# Nanobody replacements against an acyl carrier protein

The most distinctive residue of this site is a serine flanked by an aspartate and an isoleucine. It belongs to the target, an acyl carrier protein from Sphingomonadales, and the binder is a 119-residue nanobody. All structures and binding effects here are inferred by computation, not observed.

Target sequence: MTRDIESVVVEAIRKVAKLVDRDTALTRDTALIEEQLLDSIELLQLVMELEKAYGIEIPLEELAPENFADIGALARLVCRHLGGRAPER

Starting nanobody: QVQLVESGGGLVQAGGSLRLSCAASGSTASFDLMGWYRQAPGKQRELVAAISRGGGTAYADSVKGRFTISRDNAKNTVYLQMNSLKPGDTAVYYCNLANISAFPLESYWGQGTQVTVSS

Modelled complex:
């Protein structure tokens, strides 16, 4: 069964983020940087988890705050590297 | 304004060790990550290891347990200790200093140092 990219992003966040527990609500609009859910190393680890999950390489230039603004932004980043379309909104 | 100088690369037999150094000059107070990337011929540059200002680390799966990143803040120097080297570690290794919280992204690269691991 194909899982959507946002669900894979949420799973990866829960794996790497020390401040995120099972009770932390994570949705498309959850602000990753503004709410300080991830520090800089955790953001890098998150990208590495997504590269492994999808067998993709995310260029260093994509490690920028706009791509981590929220879960939706990160999902669109992953989608661009798969050749697929970003979810609308 | 920031300059990065790598050293410590070279030719080594499989199973051997190397220690890479990267000395940063200029103002580094605003940067939150120092790291090492590598690029083998015909491949994209990939992360090897990174260390934050606070000492947190991240490693590529392929190097975990063999490589150790460390930082000497007094010397503005980051180190990569590479043990149990394999031919697959052959690449140009680049030091990077980045502020991934900045708009726009701020990052600086060294010129790279060749690491060649022979069997």
């Amino acid at each position: 069964m194909t899982r959507d990219i946002e669900s894979v992003v949420v799973e990866a966040i829960r794996k790497v983020a020390k401040l995120v527990d099972r009770d932390t609500a994570l949705t498309r609009d959850t602000a990753l940087i503004e709410e300080q859910l991830l520090d800089s190393i955790e953001l890098l680890q998150l990208v590495m988890e997504l590269e492994k999950a999808y067998g993709i390489e995310i260029p260093l230039e994509e490690l920028a705050p706009e791509n981590f603004a929220d879960i939706g932004a990160l999902a669109r980043l992953v989608c661009r590297h798969l050749g697929g379309r970003a979810p609308e909104r | 304004q920031v300059q990065l100088v790598e050293s410590g690369g070279g030719l080594v037999q499989a199973g051997g060790s190397l220690r890479l150094s990267c000395a940063a000059s200029g103002s580094t107070a605003s940067f939150d990550l120092m790291g090492w990337y590598r690029q083998a011929p015909g491949k994209q540059r990939e992360l090897v290891a990174a260390i934050s200002r606070g000492g947190g680390t991240a490693y590529a799966d392929s190097v975990k347990g063999r490589f150790t990143i460390s930082r000497d803040n007094a010397k503005n120097t980051v180190y990569l200790q590479m043990n149990s080297l394999k031919p697959g570690d052959t690449a140009v290794y680049y030091c990077n200093l980045a502020n991934i919280s900045a708009f726009p992204l701020e990052s600086y690269w060294g010129q790279g140092t060749q690491v060649t691991v022979s069997s």

Numbering runs sequentially along each chain, not by an antibody scheme, making that serine target S40. Residues not marked as the target's belong to the nanobody. Each mutant is made from, and compared with, the baseline: the best design so far.

## 1. S101L

How should S101L rank against the baseline in predicted binding?

Above it. In CDR3, S101 only grazes target P65, whereas leucine lightly reaches target I33, L43 and P65. Target L60 also trades its contact with Y37 for one with L105. A nonpolar side chain probably suits this hydrophobic patch better than a small hydroxyl. S101L is carried forward.

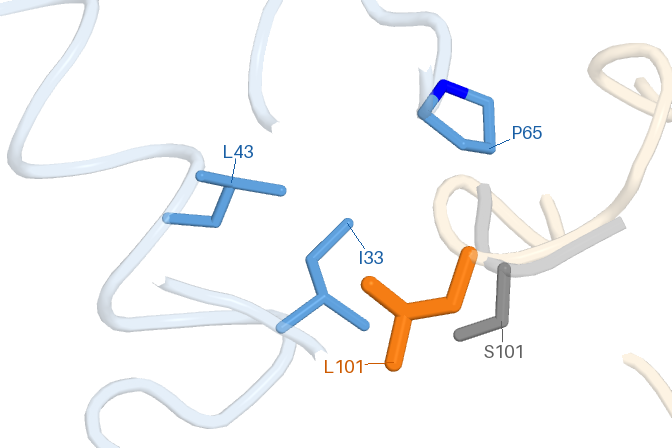
S101L with target I33, L43 and P65, showing the old side chain in gray, the new in orange and target residues in blue. Throughout, dashed lines are the polar contacts of just the one model drawn; the text counts only contacts that most of the models share.

## 2. L101I

Would one expect L101I to bind less well than the baseline?

No, comparable binding is expected. Isoleucine rests against target D39 and S40 instead of brushing the hydrophobic patch, while Q44 loses target E57 and L105 loses target E61. The gains and losses may cancel. Leucine stays.

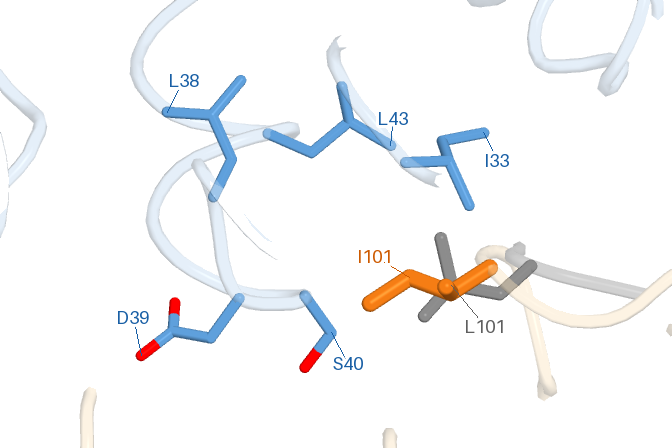
L101I with target I33, L38, D39, S40 and L43.

## 3. L33S/N96D

What is the verdict on L33S/N96D: tighter, looser or the same?

Looser, by prediction. L33 in CDR1 lies against target S40 and I41, and N96 in CDR3 skims target L60. The mutant cannot be placed reliably, so its contacts are unknown. Removing a hydrophobic partner for target I41 could be costly, as could putting a charge beside a leucine.

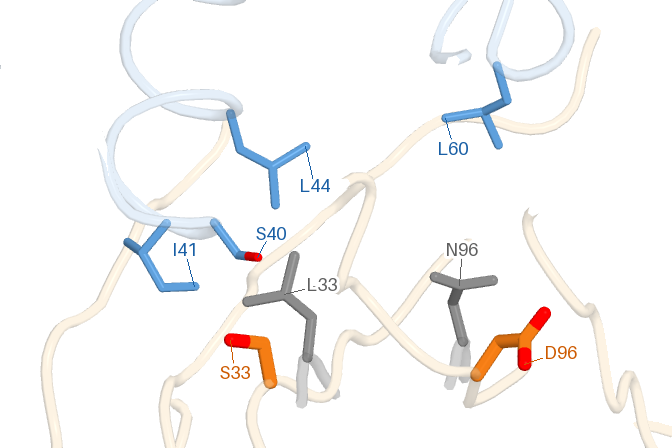
L33S/N96D with target S40, I41, L44 and L60.

## 4. D32I/L101I

Does D32I/L101I gain or lose affinity for the target?

It loses predicted affinity. D32 in CDR1 hydrogen-bonds to target S40, which isoleucine can touch but cannot bond with through its side chain. I101 settles against target I33 and L43, and L105 leaves target L60 and E61. Since L101I alone is neutral on this baseline, D32I and its lost hydrogen bond are the likelier cause.

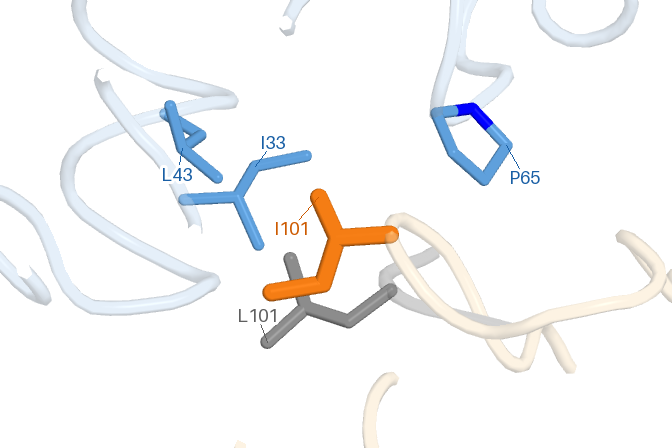
L101I with target I33, L43 and P65.

## 5. S52R/S107N

Where does S52R/S107N belong: stronger binder, weaker binder or no change?

It is modelled as a weaker binder. S52 in CDR2 sits against target I41, while S107 in CDR3 just reaches target L60. No dependable arrangement emerges for the mutant. A long, charged arginine may fit poorly against target I41, but the asparagine could also contribute.

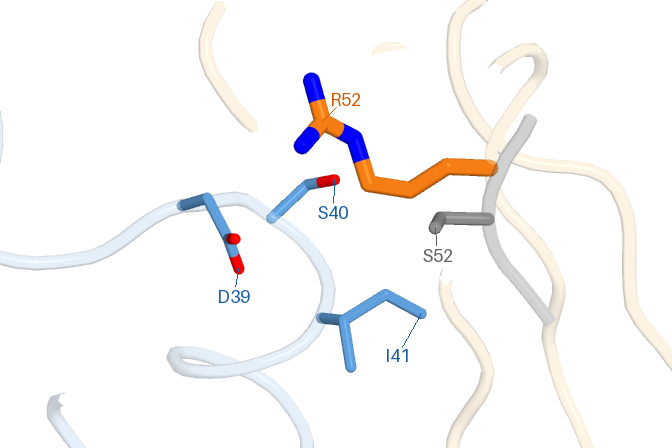
S52R with target D39, S40 and I41.

## 6. I51V

Is I51V a weaker or stronger partner for the target?

Neither, the prediction suggests. Both isoleucine and valine at this CDR2 position make only glancing contact with target I41, so trimming one carbon probably removes little from the interface. The baseline keeps I51.

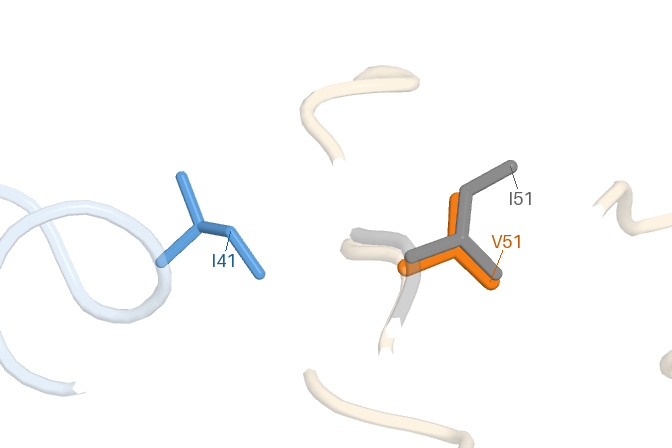
I51V with target I41.

## 7. G56S/N96L

How should G56S/N96L rank against the baseline in computed binding?

Level with it. S56 in CDR2 firms up a faint contact with target I41, L96 does likewise with target L60, and L101 gains target D39. However, Q44 loses target E57, and L105 loses target L60 and E61. Packing seems to be redistributed without net benefit, and neither replacement is kept.

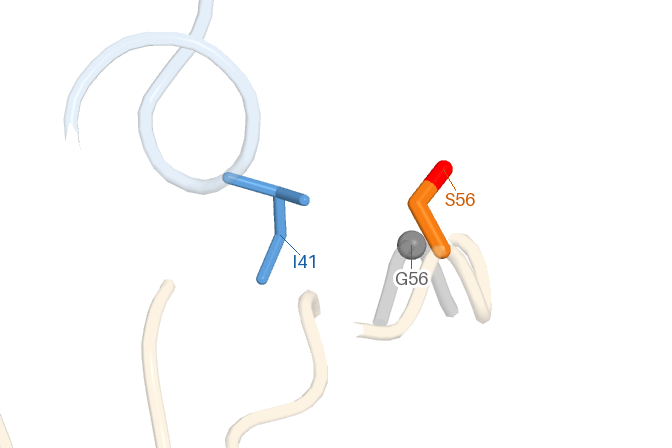
G56S with target I41.

## 8. G56D/S107I

Would one anticipate weaker binding from G56D/S107I?

No, better binding is predicted. D56 presses on target I41, which glycine hardly reaches, although it also approaches the like charge of target D39. I107 covers target L60 and E61, where serine only skims the leucine. L33 and I100 gain target L44 as L47 loses it, and Y37 takes over from L105 on target L60.

Better burial of these hydrophobic residues may outweigh the charge repulsion, though neither replacement can be credited alone. Both join the baseline.

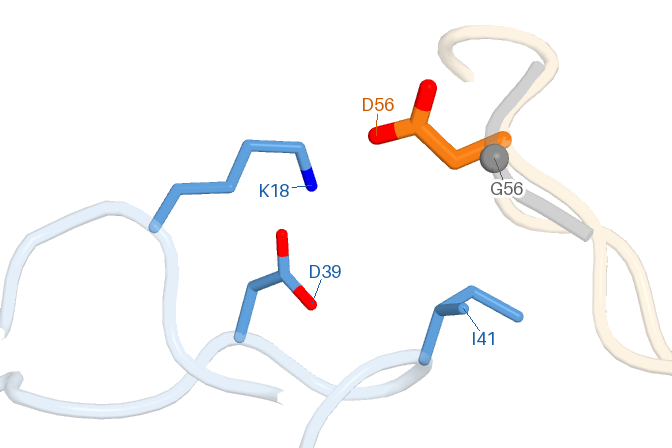
G56D with target K18, D39 and I41.

## 9. L101K

Is binding with L101K tighter, looser or the same?

It is computed to be looser. L101 now lies against target D39 and S40. Lysine might seem a natural partner for that aspartate, but it forms no salt bridge and only brushes target S40 and P65, while I100 loses target L44. Nonpolar packing appears more useful here than a nearby opposite charge.

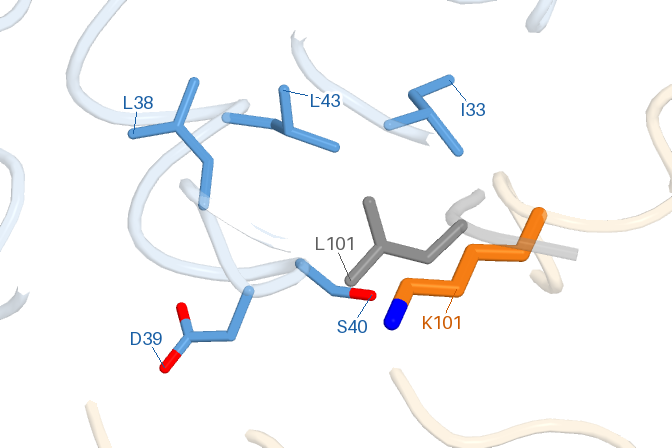
L101K with target I33, L38, D39, S40 and L43.

## 10. L33Y/L101H

Does affinity rise or fall with L33Y/L101H?

Predicted affinity falls sharply. In the baseline, L33 meets target I41 and L44, and L101 meets target D39 and S40. The mutant has no trustworthy binding geometry. Rigid, partly polar rings may be poor substitutes for these leucines, but their separate effects are unknown.

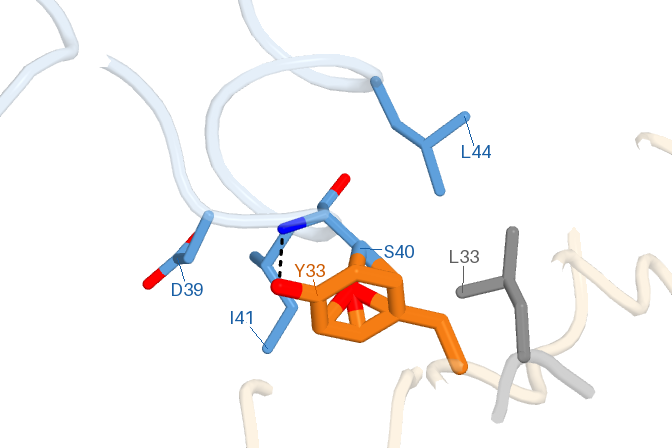
L33Y with target D39, S40, I41 and L44.

## 11. L101I

On the present baseline, does L101I give a stronger binder, a weaker binder or no change?

No change is predicted. The side chain shifts from target D39 and S40 to target I33 and L43. Together with mutant 2, this suggests that either aliphatic isomer can find useful packing here. Leucine is retained.

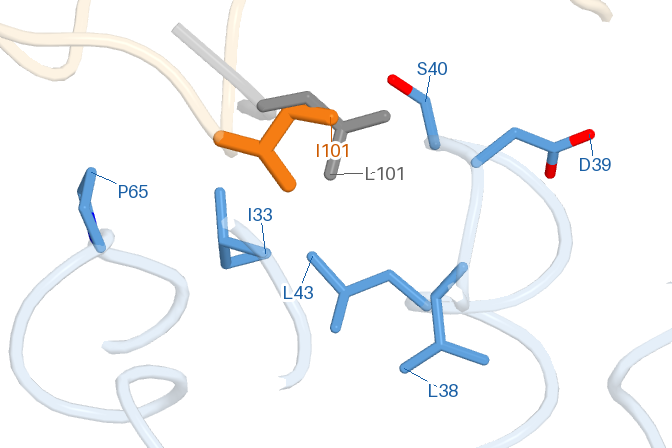
L101I with target I33, L38, D39, S40, L43 and P65.

## 12. L33W/L101V

Does L33W/L101V make a weaker or stronger partner?

A far weaker one, by prediction. The mutant cannot be positioned with confidence, so what replaces the two leucines' contacts is unclear. Tryptophan may be too large beside target I41 and L44, and valine may be too short to reach target D39 and S40.

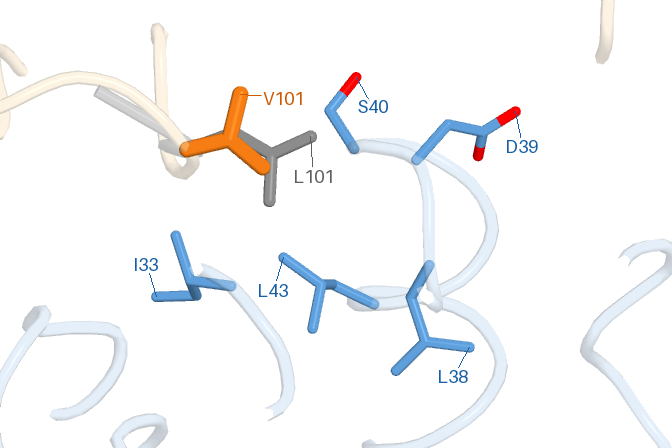
L101V with target I33, L38, D39, S40 and L43.

## 13. L33A/L105F

Where should L33A/L105F rank against the baseline in predicted binding?

Far below it. L33 normally contacts target I41 and L44, and L105 in CDR3 contacts target E61 and A64, but the mutant yields no reliable complex. Every pair that shrinks or enlarges L33 has fared poorly, hinting that leucine's size matters, although a second replacement is always present.

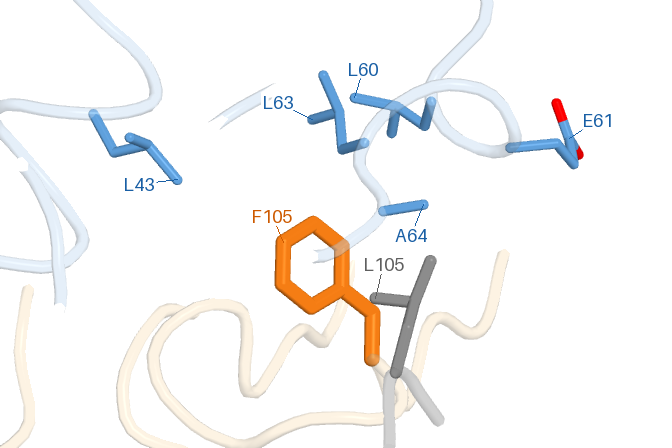
L105F with target L43, L60, E61, L63 and A64.

## 14. Y59L/F103V

Would one expect Y59L/F103V to bind less well than the baseline?

No, similar binding is expected. Position 59 in CDR2 grazes target M48 with either side chain. In CDR3, valine preserves the contact of F103 with target P65, and L101 gains target I33. Neither aromatic ring seems essential, and the baseline stands.

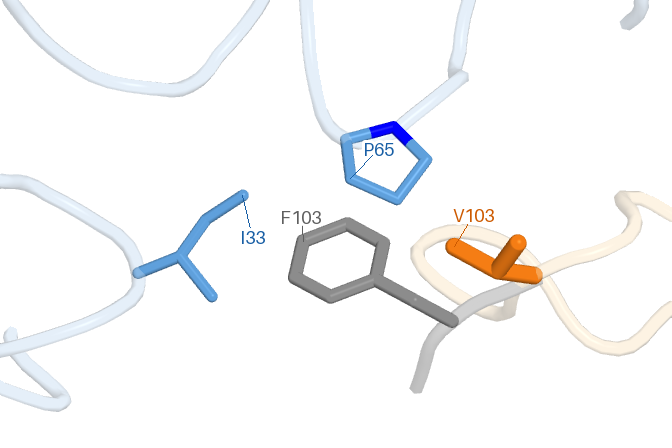
F103V with target I33 and P65.

## 15. F103A/L105F

What is the verdict on F103A/L105F: tighter, looser or the same?

Tighter, as modelled. A103 gives up target P65 and has no consistent partner. Meanwhile, F105 keeps leucine's contacts with target E61 and A64 and adds target L63 and P65. The alanine may make room for the broad ring, though neither replacement is tested alone.

Both are carried forward. Since F105 is accommodated here, L33A becomes the likelier culprit in mutant 13.

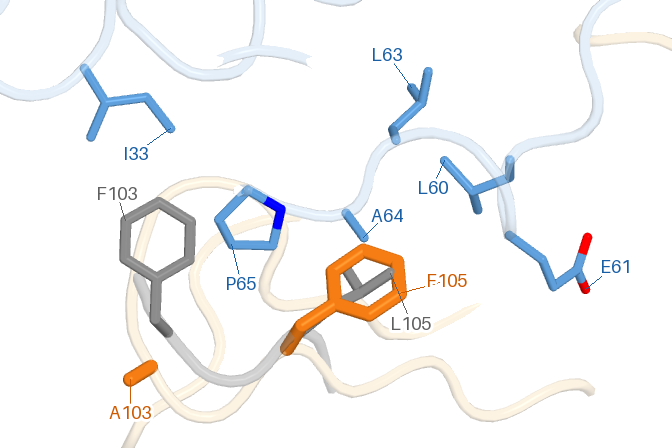
F103A/L105F with target I33, L60, E61, L63, A64 and P65.

## 16. D56G/I100L

Does D56G/I100L gain or lose affinity?

It loses a great deal of predicted affinity. Glycine nearly abandons target I41. In CDR3, L100 keeps target S40 and L43 and adds a backbone hydrogen bond to that serine, but loses target L44. L101 also leaves target S40 and L43, and Q44 leaves target E57.

There are gains: R45 meets target L60, F105 meets target I33, and T57 makes a backbone hydrogen bond to target Q45. Neither these nor removal of the charge near target D39 compensates, suggesting that packing from target S40 to L44 matters more. Either replacement could be responsible.

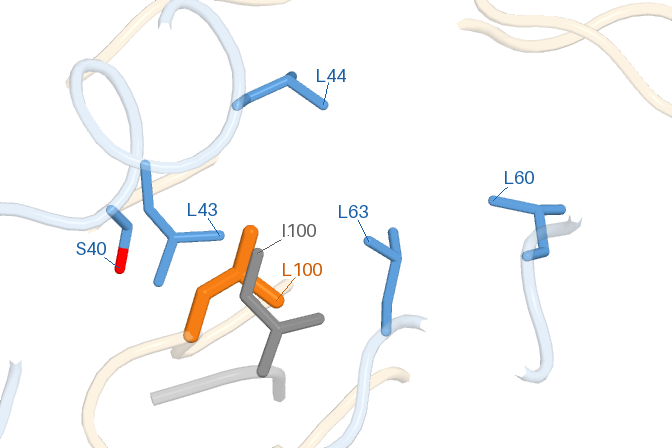
I100L with target S40, L43, L44, L60 and L63.

## 17. N96Y

Which bin takes N96Y: stronger binder, weaker binder or no change?

Weaker binder, by prediction. Tyrosine lies against target L60, which asparagine only skims, so the contacts do not explain the loss. Leucine makes the same contact within a neutral pair in mutant 7; perhaps the larger ring is harder to accommodate.

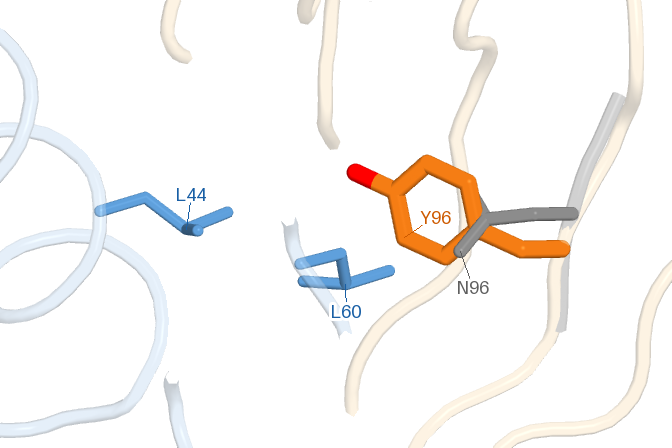
N96Y with target L44 and L60.

## 18. F105T/I107Y

Is F105T/I107Y a weaker or stronger partner for the target?

Weaker, the prediction suggests. T105 loses target E61 and retains only faint contact with target L63, A64 and P65. Y107 still covers target L60 and E61, but W109 loses its hydrogen bond to that glutamate. A58 gains target I41 and L101 gains target I33, evidently without making up the difference. Threonine may be too small, or tyrosine may disturb W109.

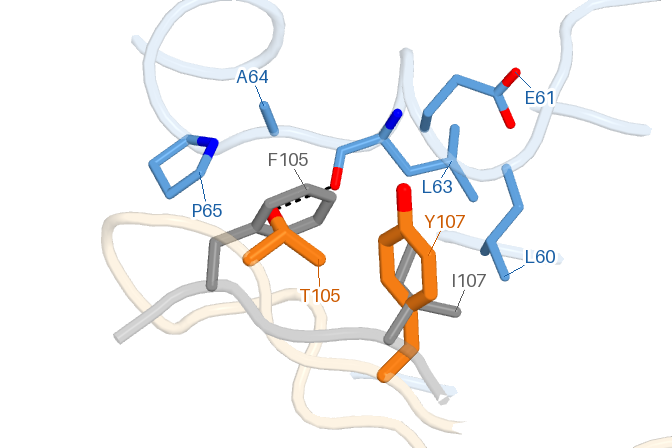
F105T/I107Y with target L60, E61, L63, A64 and P65.

## 19. A50D/I100T

How should A50D/I100T rank against the baseline in computed binding?

Far below it. A50 in CDR2 sits at the edge of target I41 and L44, while I100 rests on target S40, L43 and L44. The mutant's placement is too uncertain to give contacts. Both replacements bring polar groups toward a largely hydrophobic surface, where shedding water would probably be costly.

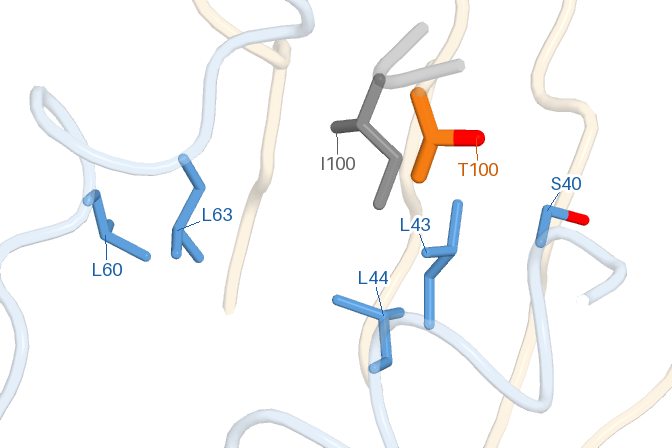
I100T with target S40, L43, L44, L60 and L63.

## The resulting design

The best design is mutant 15, which carries G56D/S101L/F103A/L105F/S107I. Its predicted binding is far better than that of the starting nanobody, and its interface is modelled with moderate confidence.

Final sequence: QVQLVESGGGLVQAGGSLRLSCAASGSTASFDLMGWYRQAPGKQRELVAAISRGGDTAYADSVKGRFTISRDNAKNTVYLQMNSLKPGDTAVYYCNLANILAAPFEIYWGQGTQVTVSS

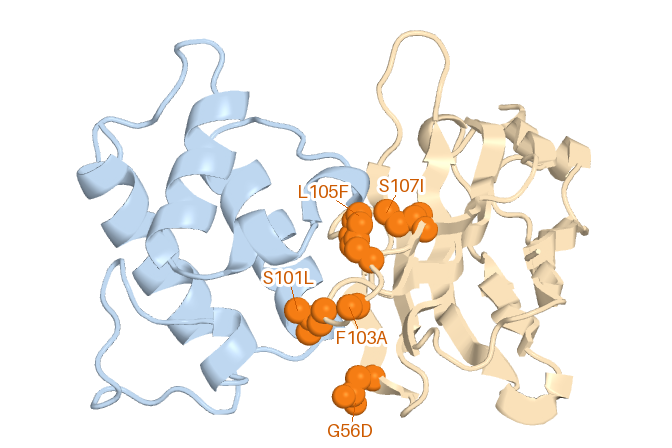
The whole final complex, with the target pale blue, the nanobody pale orange and side chains that differ from the start as orange spheres.

## What this target wants

Around target S40, I41, L43 and L44, the predictions favor medium-sized aliphatic side chains: leucine at nanobody position 33, isoleucine at 100, and either at 101. S52 and D56 add cover for target I41, and D32 seems worth keeping as a potential hydrogen-bond partner for target S40.

From target L60 to P65, they favor broad nonpolar coverage, supplied by I107 and by an aromatic F105 paired with a small A103. The framework completes the interface: Y37 and W109 meet target L60, W109 hydrogen-bonds to target E61, L47 meets target M48, Q44 meets target E57, and D61 forms a salt bridge with target K52.

The predictions disfavor lysine at 101 and tyrosine at 96. On the less direct evidence of paired replacements, they also disfavor resizing L33, replacing I100, shrinking F105 to threonine, and adding charge at 50, 52 or 96. Extra contacts alone do not ensure better predicted binding, and the favored designs extend their packing while keeping the hydrophobic surface beside target S40 covered.